Reshaping a nanobody against a bacterial PIN domain

A proline sits where a loop of the target turns into a helix, flanked by an aspartate and a phenylalanine. It lies within the site studied here, on a bacterial PIN domain-containing protein, and the binder is a nanobody. All structures and binding effects are model predictions, so experiments might show something different.

Target sequence: MTAGSFLADTQIILWSIKDDPRLSEEHRAVLASDATVYASAASVWEIAIKRSIGKLDVPDDLPALLPRMQFQPLTITFQHAHVVGRLPRHHGDPFDRLLIAQAQVENLTILTADKQFALYDVALA

Starting nanobody: QVQLQESGGGLVQPGGSLRLSCAASGSIERILIMGWYRQPPGKQREWVATIVLDIYTDYADSVKGRFAISRDNAKNTVYLQMNDLKPEDTAVYYCNAKEDGEHSWGQGTQVTVSS

A model of the two together, with the target as the first chain:
Amino acid sequence: MTAGSFLADTQIILWSIKDDPRLSEEHRAVLASDATVYASAASVWEIAIKRSIGKLDVPDDLPALLPRMQFQPLTITFQHAHVVGRLPRHHGDPFDRLLIAQAQVENLTILTADKQFALYDVALA
Amino acid sequence: QVQLQESGGGLVQPGGSLRLSCAASGSIERILIMGWYRQPPGKQREWVATIVLDIYTDYADSVKGRFAISRDNAKNTVYLQMNDLKPEDTAVYYCNAKEDGEHSWGQGTQVTVSS
């Protein structure tokens, strides 16, 4: 893991898959660059849940799709899971909180449009 | 984006109870994450409780054990049962839903805890 690498939040991943106009030009530039951008297993899990309840219509084989879109997979470790419990309690979204923990442990900058992330001690873009 | 409207606030004595309701303009069945926040007088809005689907709940330390969030998908409504109310619970309470990475907020309902 290197300084200046990125972690995409779940919505950034979804907007990337669909080429959604809500994906900002700044985020598009990062995703199109040589920068390393991780997609967490936590986001894959959140998407799987949303698909299972009929919220999303995304390709079934997300683990195969994401590397083809140049996302690097990020597994969830014991340390990532442990750090979640130490986070301040600014909100209760368990998927976001796990992404924040991963970004802190792995020294990643989170790509997000969600202002709730700004409440935490984590780099954002 | 769903529209949210809170109700059930009012004046209550310390130790009392209130149940807040958050009525949604449409189906909440496919909204994964909903919650309650509050804004005390002269302070910033702060998180109170979150519900993921209808089974996972989490609470701010200041309300844990006293407040309970629940949801009724058939009625498109999220509830906040508030027990053992204290003067520091005085605030405007807001319902929140997260859809497609965006947050929807209600207009708020005033809860005042005073003797």

Numbering is sequential along each chain, with no antibody scheme. Each candidate is made from the running best, initially the starting nanobody, and compared with it.

The first candidate changes glutamate 99 to arginine in CDR3, where the glutamate forms a salt bridge with the target's Lys55. Is this a replacement I'd regret ordering?

Prediction: Probably; binding gets worse. Arg99 finds no stable partner, and the binder's Asp100 also loses its bridge to Lys55. A positive charge likely sits poorly near that lysine. The starting design stays.

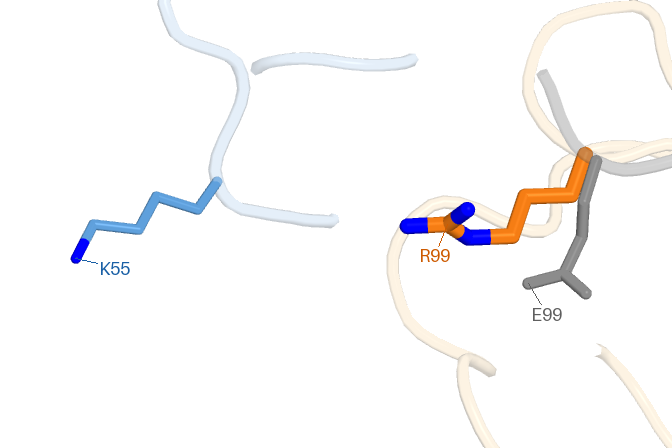
Glutamate 99 to arginine near the target's Lys55, with the old side chain gray, the new one orange and target residues blue. These views use one predicted model apiece and draw its polar contacts as dashes; only those that persist from model to model count as bonds in the text.

Next, CDR1 takes glutamate 29 to tyrosine, leucine 32 to phenylalanine and isoleucine 33 to leucine. The old residues respectively graze the target's Ile53, rest on Lys50 and rest on Asp93. Is binding preserved, improved or reduced?

Prediction: Improved, and this becomes the running best. Tyr29 hydrogen-bonds through its backbone to the target's Lys55, Leu33 stays on Asp93, and Phe32 spreads across Ile49, Lys50, Lys55 and Phe95. The ring plausibly buries more nonpolar surface, though no replacement can be credited alone.

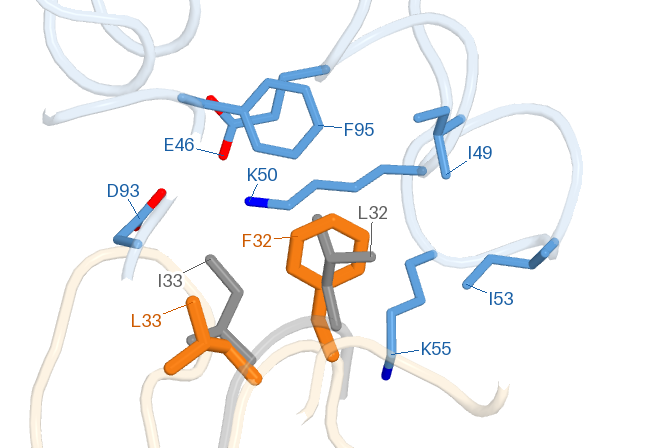
Leucine 32 to phenylalanine and isoleucine 33 to leucine, with the target's Ile49, Lys50, Lys55, Asp93 and Phe95.

Now come methionine 34 to valine in CDR1 and leucine 53 to phenylalanine in CDR2. The methionine has no lasting target contact, while the leucine lies against the target's Ile53. Could you tell me whether affinity improves?

Prediction: Yes, affinity improves, and both replacements carry forward. Val34 makes no lasting contact either. The binder's Phe53 keeps the target's Ile53, which Phe32 now reaches too, although Tyr29 loses its backbone bond. Fuller packing around that isoleucine may explain the pair's gain.

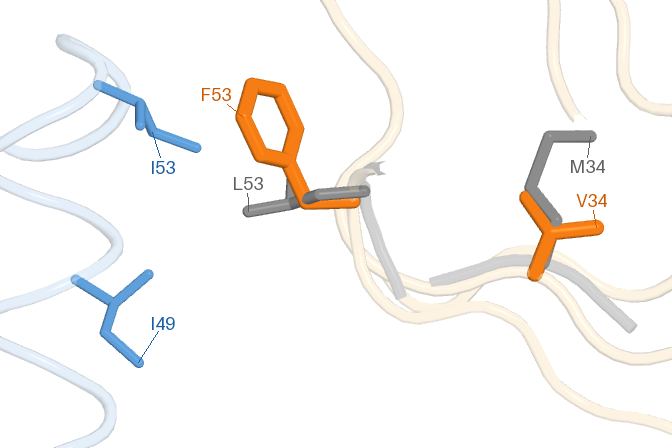
Leucine 53 to phenylalanine and methionine 34 to valine, with the target's Ile49 and Ile53.

Another candidate changes tyrosine 56 to glutamine in CDR2, where the ring lies on the target's Pro94. Does this hurt binding?

Prediction: Yes, it hurts, so the running best stays. Gln56 only brushes the proline. Aromatic rings stack well on proline, and a flexible polar side chain is probably a poor substitute.

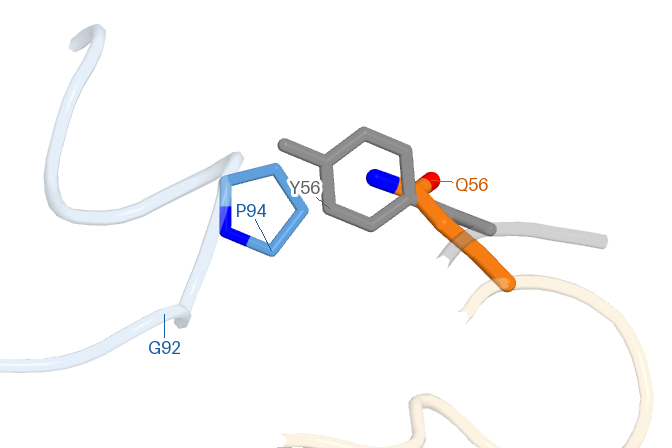
Tyrosine 56 to glutamine beside the target's Gly92 and Pro94.

Consider threonine 50 to serine in CDR2 with glycine 101 to serine in CDR3. The threonine hydrogen-bonds to the backbone of the target's Gly92, and the glycine's backbone bonds to Gln11. Would I regret ordering this pair?

Prediction: Very likely; binding gets much worse, and the pair is dropped. Ser50 still touches the target's Gly92 and Ser101 meets Asp114, but both hydrogen bonds vanish. Either loss could matter.

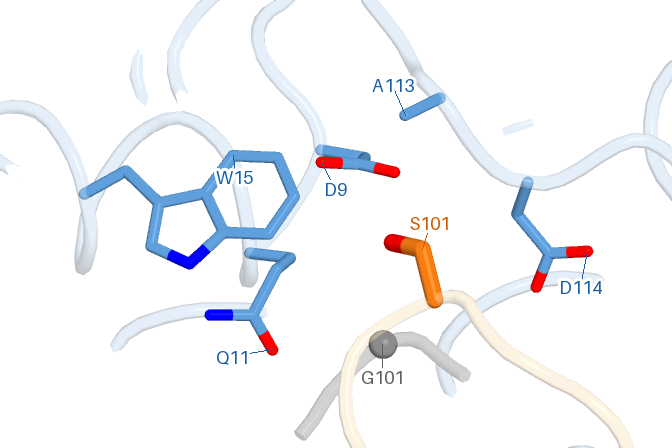
Glycine 101 to serine near the target's Gln11, Trp15 and Asp114.

The next candidate combines phenylalanine 32 to tyrosine, leucine 33 to phenylalanine and threonine 50 to serine. The old residues touch, in order, the target's patch around Ile49 and Phe95, its Asp93 and its Gly92. Is binding kept, strengthened or weakened?

Prediction: Greatly weakened, so nothing carries forward. Tyr32 loses the target's Ile49, Lys50 and Phe95, Phe33 extends to Glu46 and Lys50, and Ser50 again lacks the hydrogen bond. Crowding by the larger side chains, the missing bond, or both may be responsible.

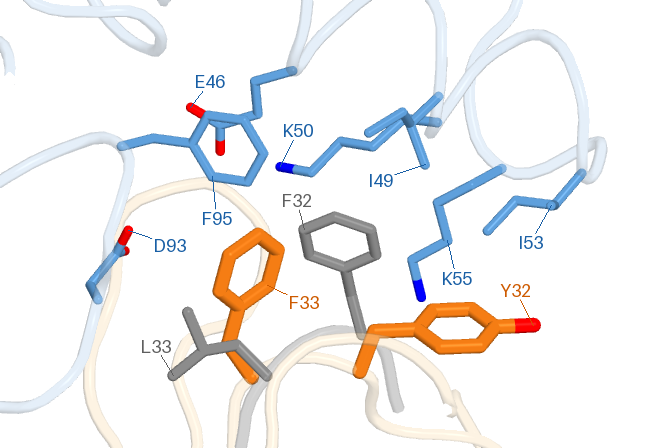
Phenylalanine 32 to tyrosine and leucine 33 to phenylalanine, with the target's Glu46, Ile49, Lys50, Asp93 and Phe95.

Take aspartate 58 to leucine in CDR2, with lysine 98 to glycine and glutamate 102 to glycine in CDR3. Asp58 pairs with the target's Arg89, and Lys98 with Asp93, Asp96 and Asp114; Glu102 has no regular partner. Does affinity rise?

Prediction: No, it drops sharply, and the running best stands. The nanobody can no longer be placed reliably. Removing the salt bridges is a likely cause, and the glycines may also loosen CDR3.

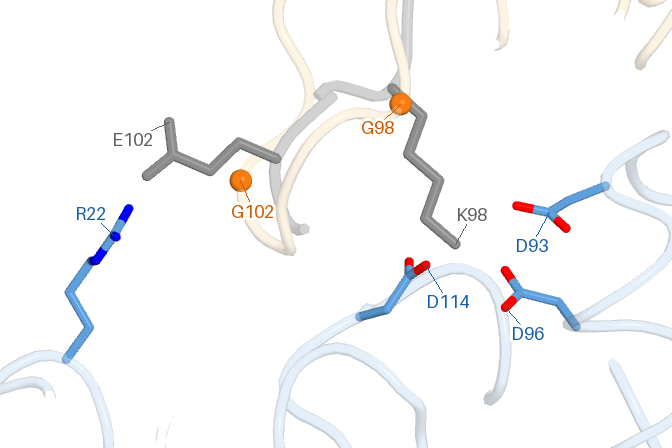
Lysine 98 to glycine and glutamate 102 to glycine, with the target's Arg22, Asp93, Asp96 and Asp114.

Here the only replacement is phenylalanine 32 to glutamine. The ring touches the target's Ile49, Lys50, Ile53, Lys55 and Phe95. Does binding suffer?

Prediction: Yes, badly, and Phe32 stays. Gln32 hydrogen-bonds to the target's Lys50 but leaves the rest of the patch, and the binder's Glu99 loses its salt bridge. The new bond apparently cannot repay the lost nonpolar packing.

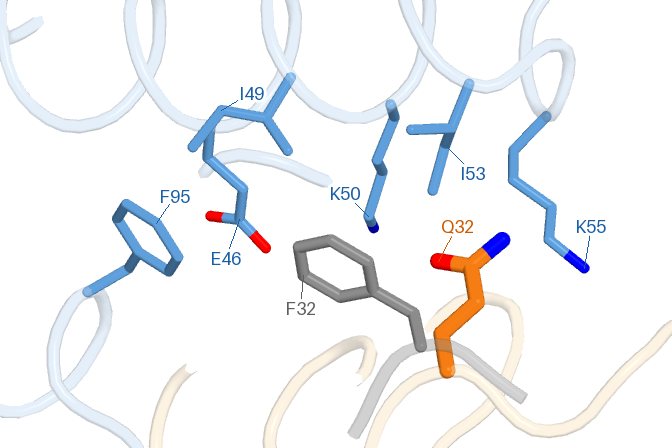
Phenylalanine 32 to glutamine among the target's Ile49, Lys50, Ile53, Lys55 and Phe95.

Now try arginine 30 to alanine in CDR1. The arginine hydrogen-bonds to the backbone of the target's Ile53, and through its own backbone to Lys55. Is this an order I'd regret?

Prediction: No, it improves binding and becomes the running best. Ala30 keeps only the bond to Lys55, so the contacts do not explain the gain. Removing a positive charge near the target's lysines may help.

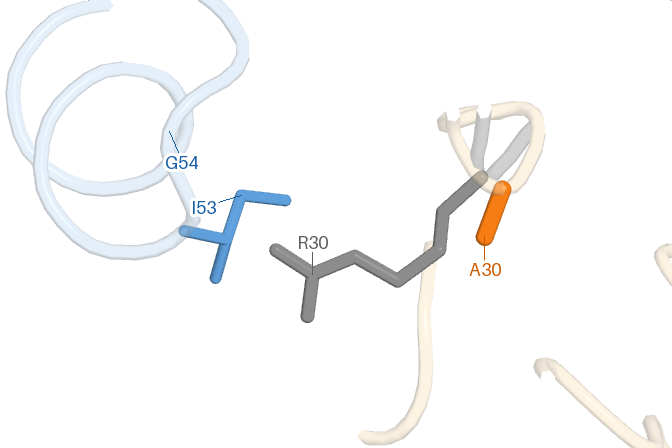
Arginine 30 to alanine beside the target's Ile53 and Gly54.

The following candidate changes leucine 33 to histidine, where the leucine rests on the target's Asp93. Is binding preserved, improved or reduced?

Prediction: Reduced, so Leu33 remains. His33 hydrogen-bonds to the target's Glu46 instead, while the binder's Phe32 slips off Ile49 and Lys50. A mostly neutral histidine may gain too little from this acidic spot to offset the rearrangement.

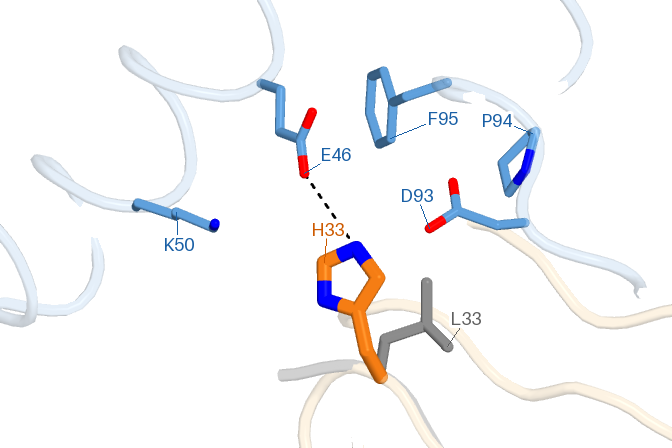
Leucine 33 to histidine near the target's Glu46, Lys50 and Asp93.

Next are phenylalanine 32 to glutamate and, in CDR2, isoleucine 55 to leucine. The ring covers the target's nonpolar patch, and the isoleucine touches its Ile49. Can you tell me whether affinity improves?

Prediction: No, it falls steeply, and both are discarded. Glu32 forms a salt bridge with the target's Lys50 but abandons the other residues, and Leu55 loses hold of the target. This echoes the glutamine result, though the leucine may share the blame.

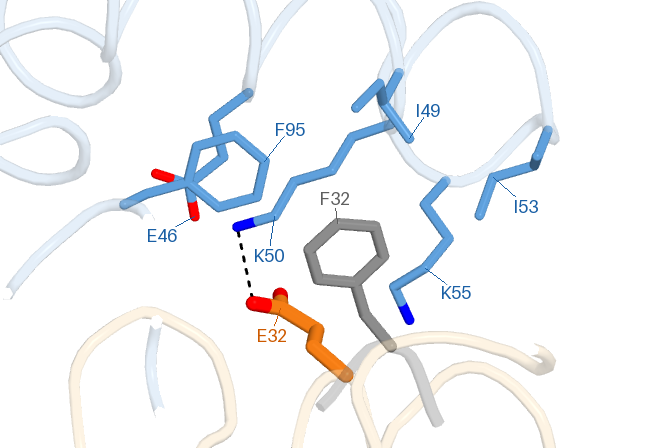
Phenylalanine 32 to glutamate among the target's Ile49, Lys50, Ile53 and Phe95.

Another candidate has aspartate 58 to tryptophan plus, in CDR3, aspartate 100 to threonine and histidine 103 to asparagine. Asp58 bridges to the target's Arg89, Asp100 skims Gln11, Trp15 and Arg22, and His103 bonds to Asp114 and touches Gln116. Do these hurt binding?

Prediction: Yes, severely, and the running best is unchanged. No dependable bound arrangement emerges. Losing the charge pair with Arg89 is one plausible cause among several.

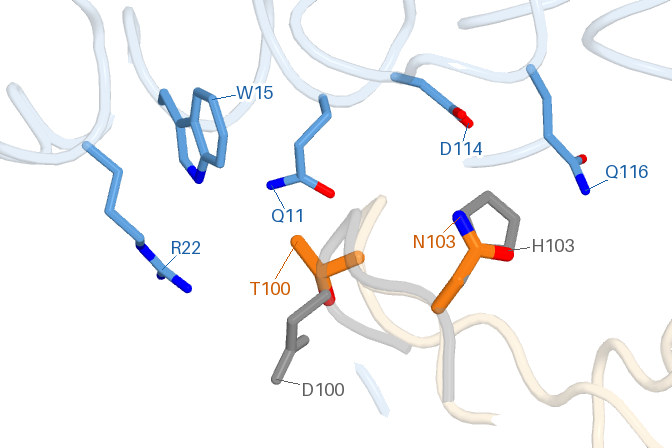
Histidine 103 to asparagine and aspartate 100 to threonine, overlaid on the earlier design's pose, with the target's Gln11, Trp15, Arg22, Asp114 and Gln116.

Within CDR2, consider threonine 50 to proline, valine 52 to methionine and isoleucine 55 to leucine. These touch the target's Gly92, Pro94 and Ile49 respectively. Would I be sorry to order them?

Prediction: Very likely; binding is far worse, and none is kept. The nanobody's placement becomes uncertain. Proline could distort the strand and methionine could crowd the target's Pro94, but their effects cannot be separated.

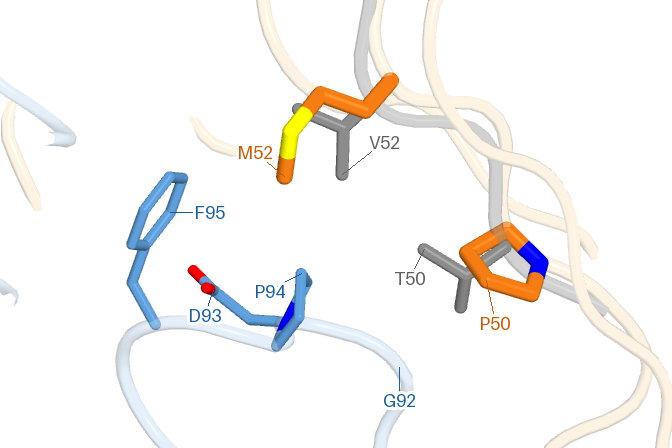
Valine 52 to methionine and threonine 50 to proline, with the target's Gly92, Asp93, Pro94 and Phe95.

Now come leucine 33 to arginine, tyrosine 56 to phenylalanine and glutamate 99 to aspartate. The old residues meet the target's Asp93, Pro94 and Lys55 in turn. Does binding hold, rise or fall?

Prediction: It rises, giving a new running best. Arg33 forms salt bridges with the target's Glu46, Asp93 and Asp96, despite the like charge of nearby Lys50. Phe56 and Asp99 retain their predecessors' partners, while Tyr29 settles against the target's Ile53 and Gly54. Matching the acidic cluster is an appealing explanation, but the arginine is not tested alone.

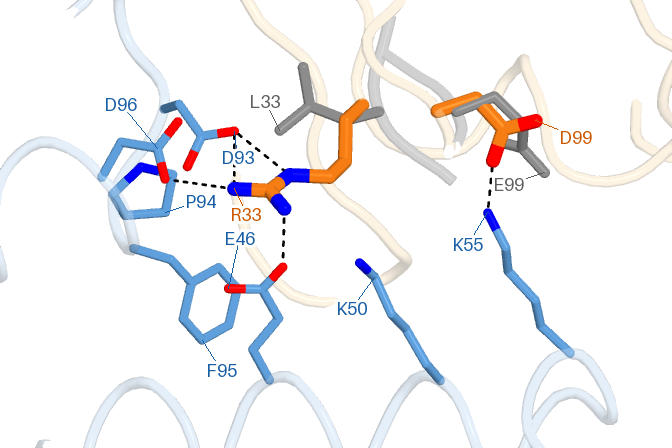
Leucine 33 to arginine and glutamate 99 to aspartate, with the target's Glu46, Lys50, Lys55, Asp93 and Asp96.

The next candidate has tyrosine 29 to phenylalanine, arginine 33 to serine and aspartate 99 to leucine. Tyr29 lies along the target's Ile53 to Lys55 and bonds to the Gly54 backbone; the others bridge to the acidic cluster and Lys55. Is affinity any higher?

Prediction: No, it is much lower, and the running best stays. The complex has no trustworthy pose, probably because a hydroxyl and complementary charges disappear together.

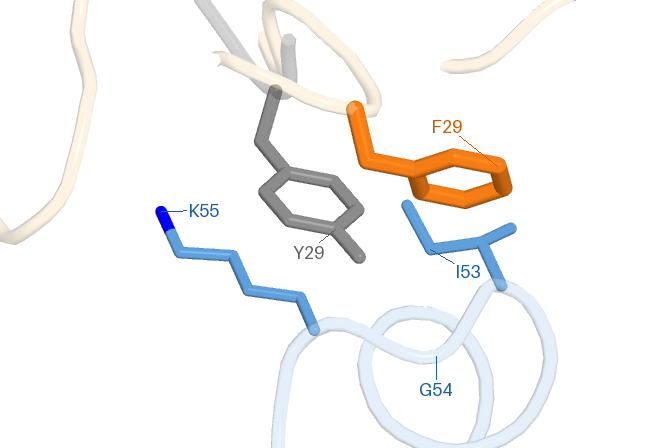
Tyrosine 29 to phenylalanine, overlaid on the earlier design's pose, with the target's Ile53, Gly54 and Lys55.

Take tyrosine 29 to threonine with phenylalanine 56 to tyrosine. The old rings lie on the target's Ile53 to Lys55 stretch and on Pro94. Does this pair harm binding?

Prediction: Yes, greatly, so it is set aside. Thr29 bonds to the target's Lys55 but loses Ile53 and Gly54, while Tyr56 still covers Pro94. Since earlier running bests carry Tyr56, the threonine is the likelier cause.

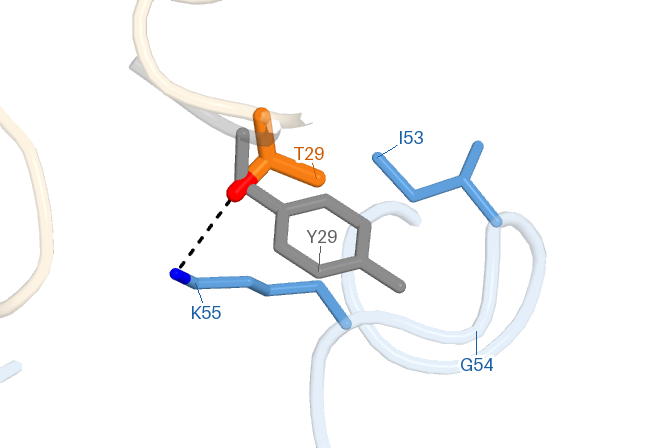
Tyrosine 29 to threonine beside the target's Ile53, Gly54 and Lys55.

Here tyrosine 29 to proline stands alone, at the position that bonds to the target's Gly54 and touches its neighbors. Would I regret this order?

Prediction: Very likely; binding gets much worse, and Tyr29 stays. Pro29 has no persistent target contact, and the binder's Val52 and Phe53 lose some packing, although Phe32 gains some. Proline lacks the reach and the hydroxyl, and may also bend CDR1.

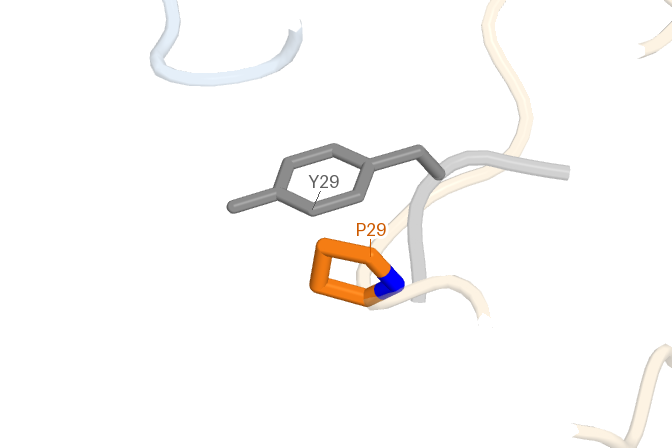
Tyrosine 29 to proline, with the old binder overlaid on the new pose and no target residue near enough to draw.

Another candidate pairs tyrosine 29 to phenylalanine with phenylalanine 32 to leucine. Both old rings touch the target's Ile53, and the tyrosine also bonds to Gly54. Is binding preserved, improved or reduced?

Prediction: Sharply reduced, and the pair is dropped. Phe29 touches the target's Gly54 and Lys55 but loses the hydrogen bond and Ile53, which Leu32 still reaches. The missing hydroxyl and the smaller side chain may both contribute.

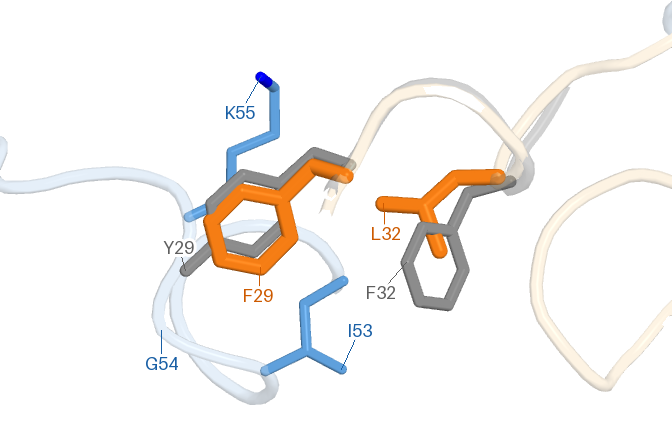
Tyrosine 29 to phenylalanine and phenylalanine 32 to leucine, with the target's Ile53, Gly54 and Lys55.

The overall best carries Tyr29, Ala30, Phe32, Arg33, Val34, Phe53, Phe56 and Asp99. It is predicted to bind far better than the starting nanobody, with a confidently modelled interface.

Final nanobody: QVQLQESGGGLVQPGGSLRLSCAASGSIYAIFRVGWYRQPPGKQREWVATIVFDIFTDYADSVKGRFAISRDNAKNTVYLQMNDLKPEDTAVYYCNAKDDGEHSWGQGTQVTVSS

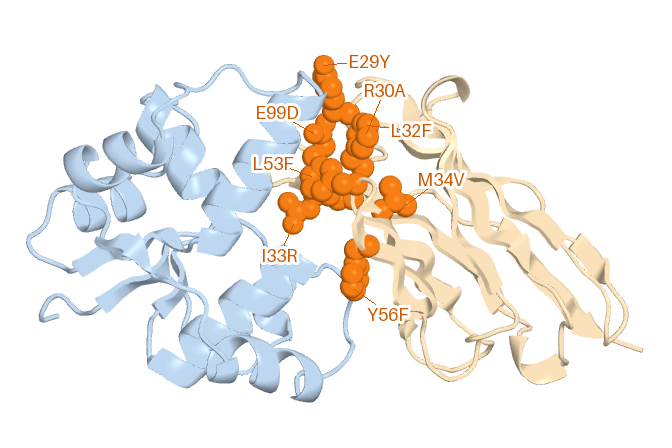
The final complex, with the target pale blue, the binder pale orange and side chains that differ from the start as orange spheres.

The predictions favor nonpolar cover for the target's Ile49, Ile53, Pro94 and Phe95, supplied by phenylalanines at binder positions 32, 53 and 56 alongside Val52 and Ile55. They favor tyrosine at binder position 29, which can both pack and bond to the target's Gly54 backbone.

They also favor matched charges: the binder's Arg33 and Lys98 toward the target's Glu46, Asp93, Asp96 and Asp114, its Asp99 and Asp100 toward Lys55, and its Asp58 toward Arg89. The binder's Thr50, Gly101 and His103 add hydrogen bonds and seem worth keeping, though, like several of the charges, they are only changed in combination.

The predictions discourage arginine at binder positions 30 and 99 near the target's lysines, proline at 29, histidine at 33, and trading the rings at 32 or 56 for polar side chains, even when that creates a new hydrogen bond or salt bridge.